The starting design is a 90-residue helical minibinder set against V-type ATP synthase subunit F.

Target: MARYQIAVIGDKDSVLGFKALGLATFPVDSVDQARTTLHTIAKENYGIIYLTETLAASMDSDIARYKDELTPAIILIPGKEGSQGIGMRNIKKAVERAVGADIL

Starting design: SLEDINFDVALGALYQILLVLEKRVKNSKSDDHPGKAFAFKKIDEAGKVLIEIARKYLSGEIDLKETLKRLRPAARMVNEVVGASFNAMA

The predicted pose of the binder on its target:
């Protein structure tokens, strides 16, 4: 039975909420450290690697290495500069639909 | 402190994982592959938990401390969904 985990790569402030939830977090101080971290943990059993958009903007070739791989799936999250990301917008829409259904 | 933690990003990220996994599982093997039904069930279960936490948090019904308490087991559910989903695609 394969165990796949979630990892989060980002600056210290951006990973804090994920760390509080018990997820594996990898705080980094630079794009160079992020590259090293990504390629190191990509050899492990992480199914999902979250990477902040700020770091990813300078890591196109590093991310592209895993494009055709089943794992890891690299998903971008907003860093401290972009707190309103696609995930939060989507869950807000899902909440709105659930409330609307209750009203009907 | 607890107030310094941006749970909006983490909550949204957990939900986004479910959406990404749902799309990948749907687009992988044939619709009758035995692992797909199990993965979709786990995705749906975790999604409902996250939506309810988000509804209560956004309305102010629960505070940050209560939200953290509920999000920890929800994050474990999402972690199980990751496993079920990749096993279905393997």
């Amino acid at each position: 039975m394969a165990r796949y985990q979630i990892a989060v790569i980002g600056d210290k402030d951006s990973v804090l909420g994920f760390k509080a939830l018990g997820l594996a977090t990898f705080p980094v101080d630079s794009v160079d450290q992020a590259r090293t971290t990504l390629h190191t943990i990509a050899k492990e059993n992480y199914g999902i690697i979250y990477l902040t958009e700020t770091l990813a903007a300078s890591m196109d070739s590093d991310i592209a290495r895993y494009k055709d791989e089943l794992t890891p799936a690299i998903i971008l999250i907003p860093g401290k500069e972009g707190s309103q990301g696609i995930g939060m917008r989507n869950i807000k829409k899902a909440v709105e639909r659930a409330v609307g259904a209750d009203i009907l | 402190s607890l107030e310094d933690i941006n749970f909006d990003v983490a909550l949204g990220a957990l939900y986004q994982i479910l959406l990404v996994l749902e799309k990948r599982v749907k687009n992988s093997k044939s619709d009758d592959h035995p692992g797909k039904a199990f993965a979709f069930k786990k995705i749906d279960e975790a999604g409902k938990v996250l939506i309810e936490i988000a509804r209560k948090y956004l309305s102010g019904e629960i505070d940050l401390k209560e939200t953290l308490k509920r999000l920890r087991p929800a994050a474990r559910m999402v972690n199980e969904v990751v496993g079920a989903s990749f096993n279905a695609m393997a």

Binder helix 1 runs across target F18, the strand residues I48, Y50 and I75, and the target helix around I91. Helix 2 follows that same helix toward V99, while helix 3 stretches from target A20 and L21 to Y4 and L70. All structures here are computed, and each outcome comes from comparing predicted interfaces, with nothing measured. Each variant is built on the best design so far, the incumbent, and mutations always name binder residues.

## Variant 1: V82S

V82, on helix 3, nestles against target Y4, I6 and I48. In the model, V82S renders the binder far less sticky toward the target, and it is dropped. Serine only grazes Y4 and I48 and loses I6. A small polar side chain probably leaves this hydrophobic patch underfilled.

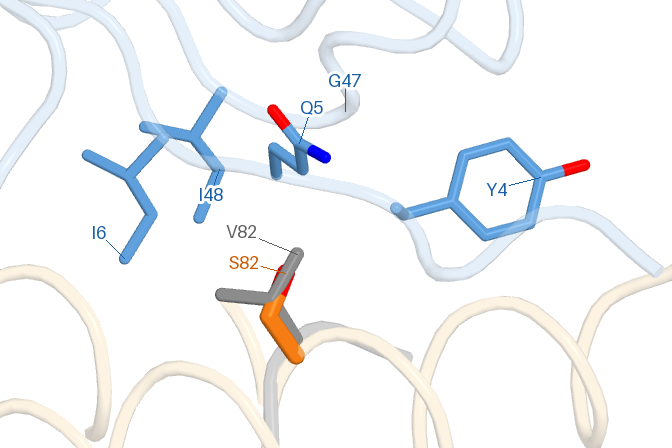
V82S beside target Y4, I6 and I48, with the old side chain gray, the new one orange and target residues blue. In every panel, a dashed line is a polar contact in that particular model; the text counts only contacts that most of the models share.

## Variant 2: I17W

I17, on helix 1, rests on target I6, I48 and Y50, and its backbone hydrogen-bonds to Y50. The complex bearing I17W is predicted to be much looser than the incumbent's. Tryptophan reaches target I75 but gives up I6 and the hydrogen bond, and binder L68 and M89 lose their packing. The bulky ring may be forcing the binder to sit differently.

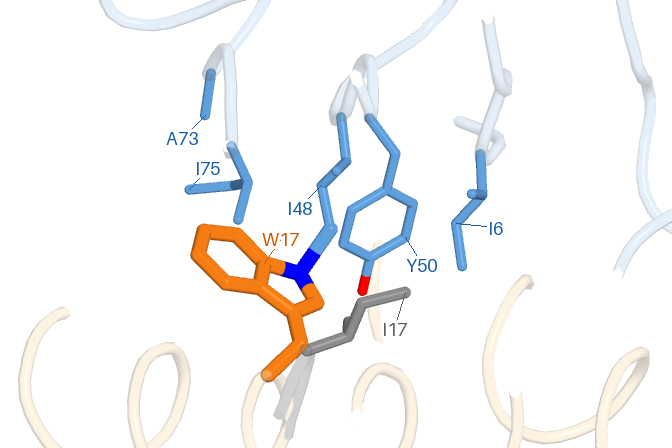
I17W among target I6, I48, Y50 and I75.

## Variant 3: V82M and N87L

On helix 3, V82 covers target Y4, I6 and I48, while N87 brushes A2 and Y4. Placed in the incumbent, V82M and N87L shift predicted binding sharply for the worse. Methionine spreads onto target Q5 and G47, leucine finds no lasting partner, and binder F86 comes off target I48. Crowding by methionine is plausible, though the mutations are not separated.

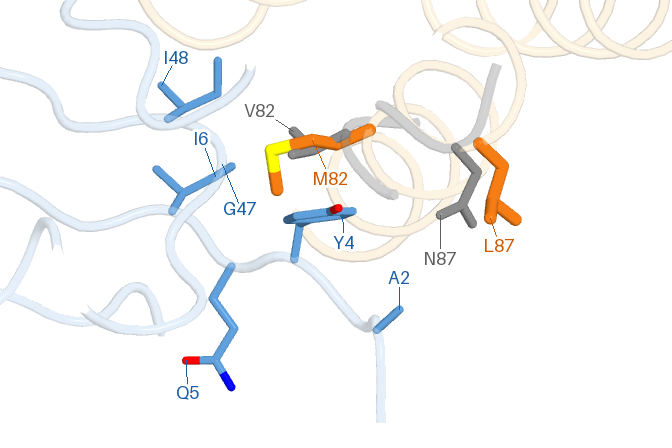
V82M and N87L near target A2, Y4, I6 and I48.

## Variant 4: L71Y and V82E

L71, on helix 3, leans on target L21, and V82 sits against Y4, I6 and I48. With L71Y and V82E, modelled binding suffers badly. The binder cannot be placed reliably, so there are no new contacts to read. Burying a charge at position 82 would be costly, but the tyrosine may contribute too.

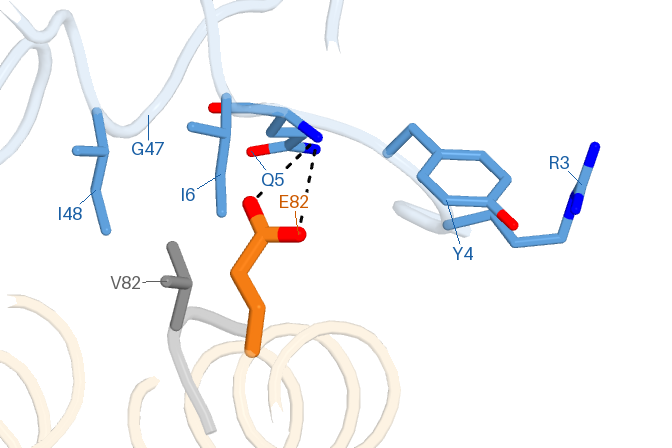
V82E with target Y4, I6 and I48.

## Variant 5: A10Y

A10, on helix 1, touches target F18. A10Y is predicted to make a poorer binder, so the starting design remains the incumbent. Tyrosine adds target G17 and L21 and hydrogen-bonds to the G17 backbone, but binder L68 and R72 lose their packing against target A20 and L21. The ring seems to gain its contacts at the expense of helix 3.

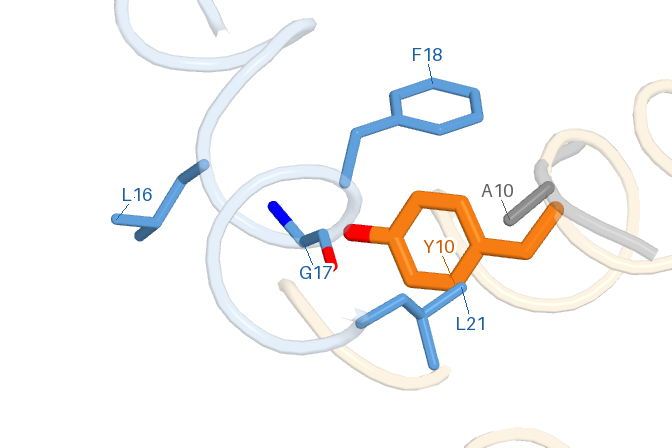
A10Y beside target G17, F18 and L21.

## Variant 6: R55D

R55, on helix 2, lies along target V95 and V99. In the model, R55D makes the binder stickier, and this variant becomes the incumbent. Aspartate keeps only V95, so the contacts do not explain the gain. One possibility is that a negative charge better suits a target helix carrying basic residues such as K92.

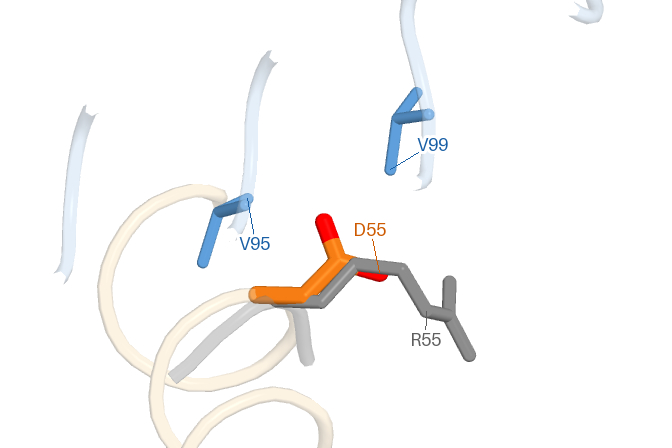
R55D next to target V95 and V99.

## Variant 7: I17T and G83S

In the incumbent, I17 on helix 1 meets target I6, I48, Y50 and I75, and G83 on helix 3 just reaches Y4. The complex with I17T and G83S is predicted to be tighter, and both are carried forward.

Threonine stays on target I48 and hydrogen-bonds to Y50, while serine bonds to the Y4 backbone. Binder N87 gains a bond to the target A2 backbone and binder Y57 meets target M88, although binder Y15 and Q16 let go of target N90. Small hydroxyl groups with nearby partners may account for the gain, but neither mutation can be credited alone.

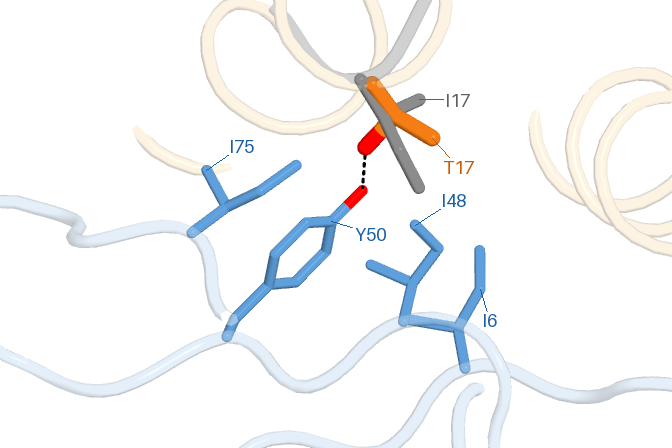
I17T among target I6, I48, Y50 and I75.

## Variant 8: R72K

R72, on helix 3, hydrogen-bonds to the target A20 backbone and lies against L21. Placed in the incumbent, R72K leaves predicted binding about where it was and is not kept. Lysine retains L21 without the bond, and binder V9 picks up target I77. The bond appears dispensable.

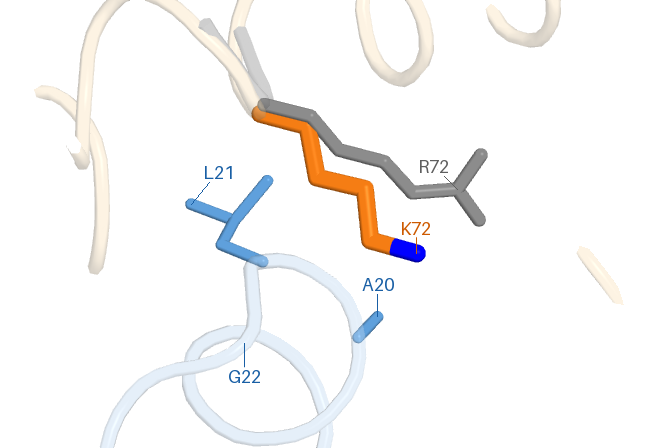
R72K beside target A20, L21 and G22.

## Variant 9: N6D

N6, in the loop before helix 1, makes only faint contact with target G79. With N6D, computed binding is essentially unaffected, and the incumbent stands. Aspartate has no stable partner, and binder I5 slips off target G17. Position 6 is probably too peripheral for this charge to matter.

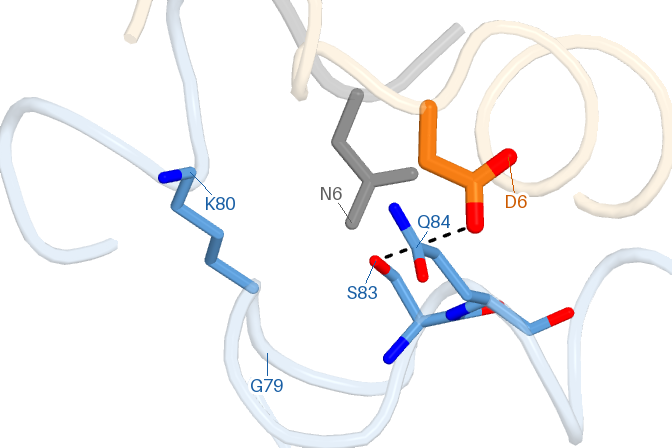
N6D near target G79, K80, S83 and Q84.

## Variant 10: A10V

A10, on helix 1, still rests on target F18. A10V is predicted to give a better binder, which becomes the incumbent. Valine covers target G17, F18 and L21. Binder Y15 and Q16 regain target N90, and Q16 adds I86, while binder Y57 and L71 lose target M88 and L21, respectively. Valine reaches the same residues as tyrosine did, so its compact shape likely fills the space with less disturbance.

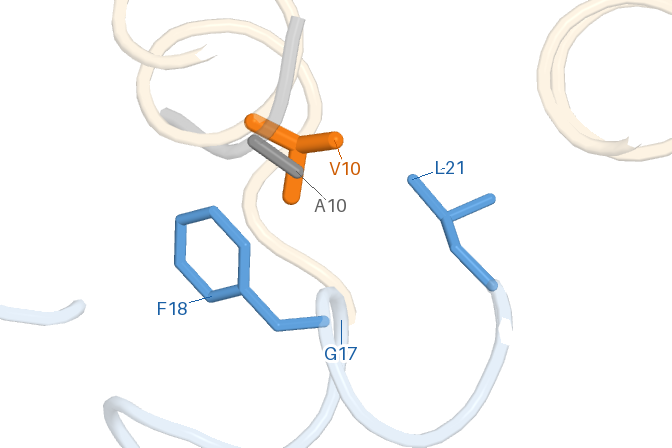
A10V against target G17, F18 and L21.

## Variant 11: A75Y

A75, on helix 3, touches target L21. In the model, A75Y makes the binder scarcely more or less sticky, and it is set aside. Tyrosine extends to target L23, and binder L71 replaces R72 in packing against target L21. The added surface seems to bring little net benefit.

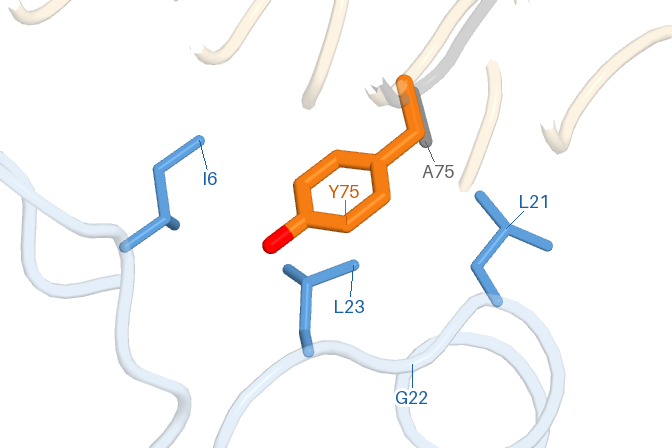
A75Y near target I6, L21 and L23.

## Variant 12: A75G and M89Q

On helix 3, A75 contacts target L21 and M89 skims L70. The complex with A75G and M89Q is expected to be about as tight as the incumbent's, and neither is kept. Glycine nearly loses L21, glutamine settles on L70, and binder L71 again takes over packing from R72. The effects may be small or may cancel.

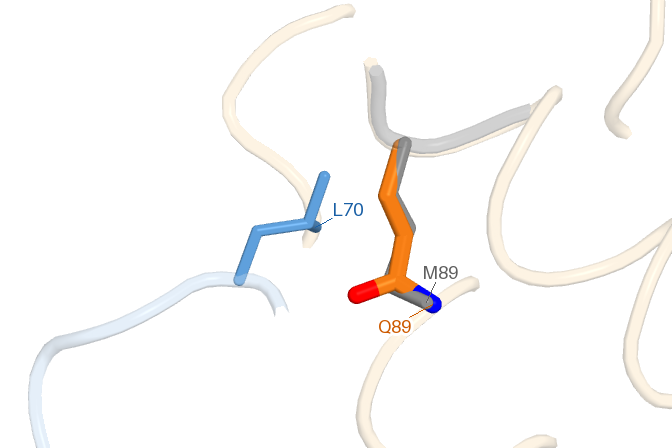
M89Q beside target L70.

## Variant 13: I5M and M89H

I5, in the opening loop, sits on target L16 and G17, while M89 on helix 3 hardly reaches L70. Together, I5M and M89H shift predicted binding unfavorably and are dropped. Histidine engages L70, but methionine has no steady hold on the target, and binder Q16 loses target I86. Loss of the loop's hydrophobic anchor is the likelier cause, though I5M is not tested alone.

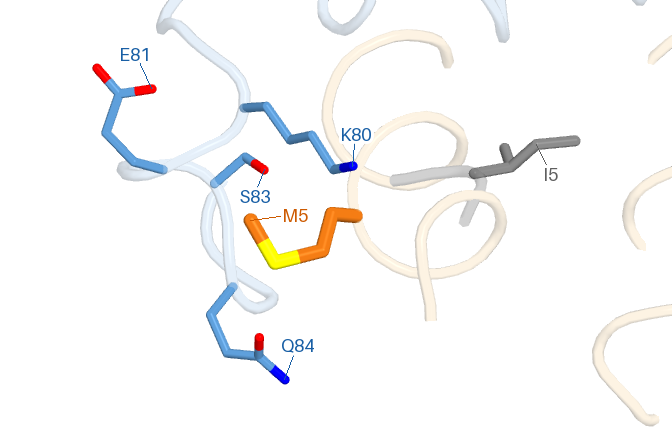
I5M, with the old binder laid onto the new pose, near target K80, E81, S83 and Q84.

## Variant 14: Y57W

Y57, on helix 2, has no persistent target contact in the incumbent. With Y57W, modelled binding is largely unaffected, so tyrosine stays. Tryptophan finds no partner either, although binder F38 now meets target M1. The position probably lies outside the working interface.

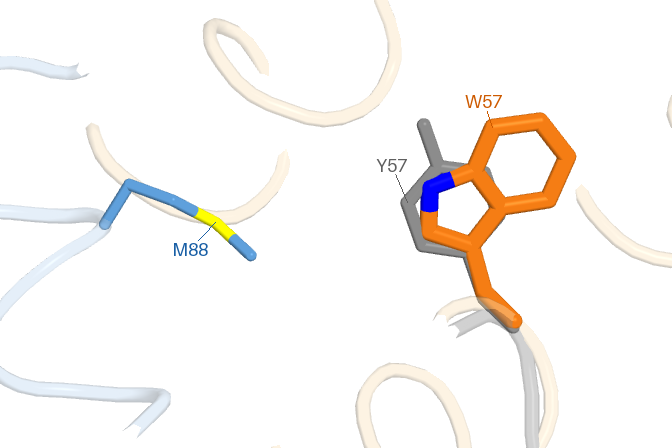
Y57W with target M88.

## Variant 15: V20F and N79E

V20, on helix 1, touches target I75, and N79, on helix 3, lightly brushes Y4, I6 and L23. V20F with N79E is predicted to leave the binder roughly unchanged, and the pair is not kept. Phenylalanine adds target I48 and A73, and glutamate lies against Q5, I6 and L23, bonding to the I6 backbone. Binder L21 loses target I48, however, so some new contacts may simply replace old ones.

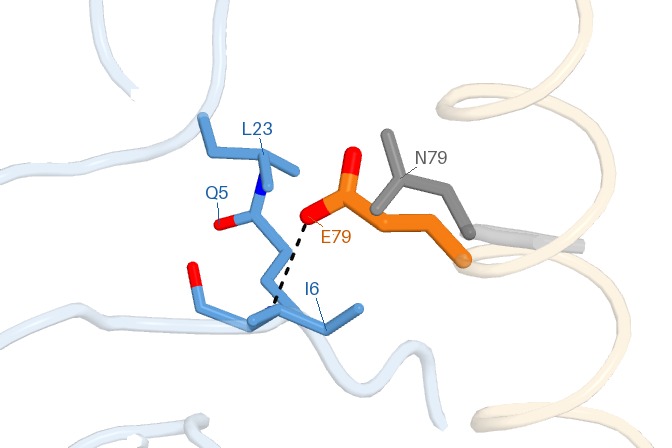
N79E beside target Q5, I6 and L23.

## Variant 16: R72K

With A10V now present, R72 on helix 3 still bonds to the target A20 backbone and rests on L21. In the model, R72K leaves the binder about as sticky as before, and arginine stays. Lysine now only grazes both residues, while binder L71 moves onto target L21, perhaps compensating.

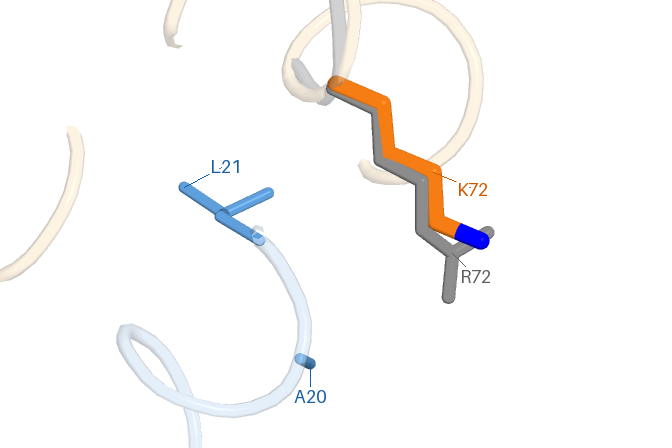
R72K next to target A20 and L21.

## Variant 17: N87D

N87, late in helix 3, contacts target M1 and A2 and bonds to the A2 backbone. The complex bearing N87D is predicted to differ little from the incumbent's, and the mutation is not kept. Aspartate trades those contacts for a salt bridge with target R3, apparently an even exchange.

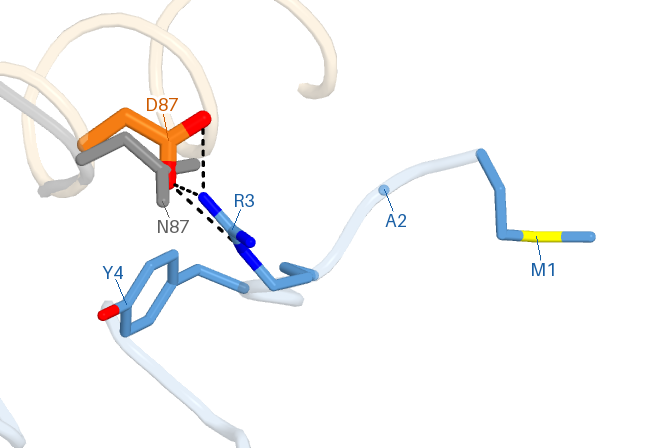
N87D near target M1, A2, R3 and Y4.

## Variant 18: R72I

R72, on helix 3, holds the target A20 backbone and lies along L21. Placed in the incumbent, R72I barely moves predicted binding and is set aside. Isoleucine makes only glancing contact, and binder L71 returns to target L21. As with lysine, the hydrogen bond seems unnecessary, and here the positive charge does too.

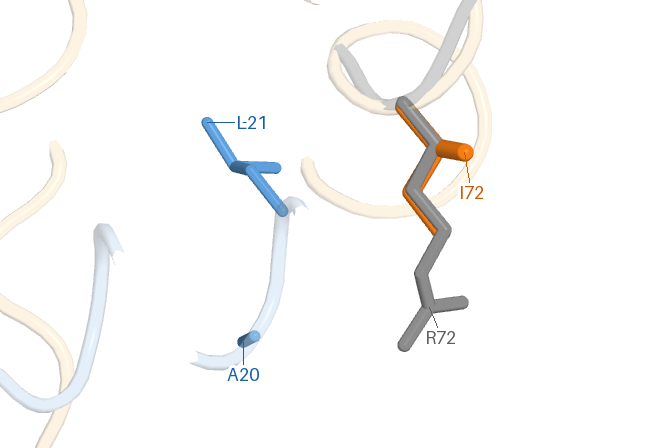
R72I beside target A20 and L21.

## The final design

The best design is variant 10, which carries A10V, I17T, R55D and G83S. It is predicted to bind far better than the start, and its interface is modelled with confidence.

Final design: SLEDINFDVVLGALYQTLLVLEKRVKNSKSDDHPGKAFAFKKIDEAGKVLIEIADKYLSGEIDLKETLKRLRPAARMVNEVVSASFNAMA

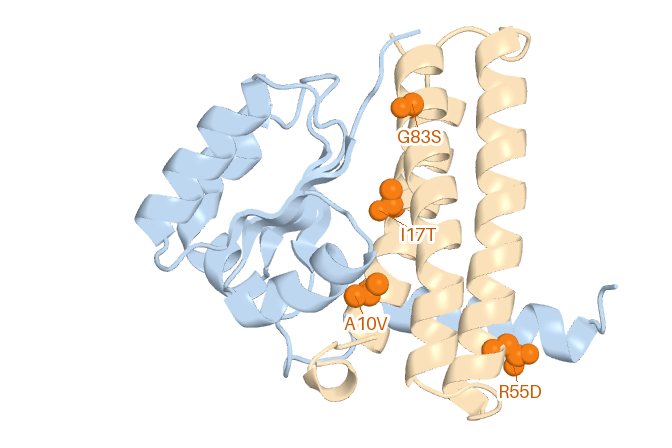
The final complex, with the target pale blue, the binder pale orange and the side chains that differ from the start as orange spheres.

## What this target wants

The predictions favor compact side chains where the binder meets the target's hydrophobic surface. Binder position 82 does best with valine against target Y4, I6 and I48. Serine is far worse there, as are the pairs containing methionine or glutamate. Position 10 favors valine over both alanine and tyrosine against target G17, F18 and L21. At position 17, tryptophan is to be avoided.

Small polar residues are favored where they have a partner: binder T17 with target Y50 and binder S83 with the target Y4 backbone, supported only as a pair. Aspartate is preferred to arginine at position 55, and isoleucine at position 5 is probably worth keeping. Binder Y15, Q16, I51 and L58 line the target helix around I91, and binder F86 covers target Y4, I48 and L70, though none of these is varied.

The mutations tried at binder positions 6, 20, 57, 72, 75 and 79 change little, some alone and some in pairs, even when they add contacts. Overall, the predictions favor a close fit at positions 10, 17 and 82, without bulk that costs neighboring residues their hold on the target.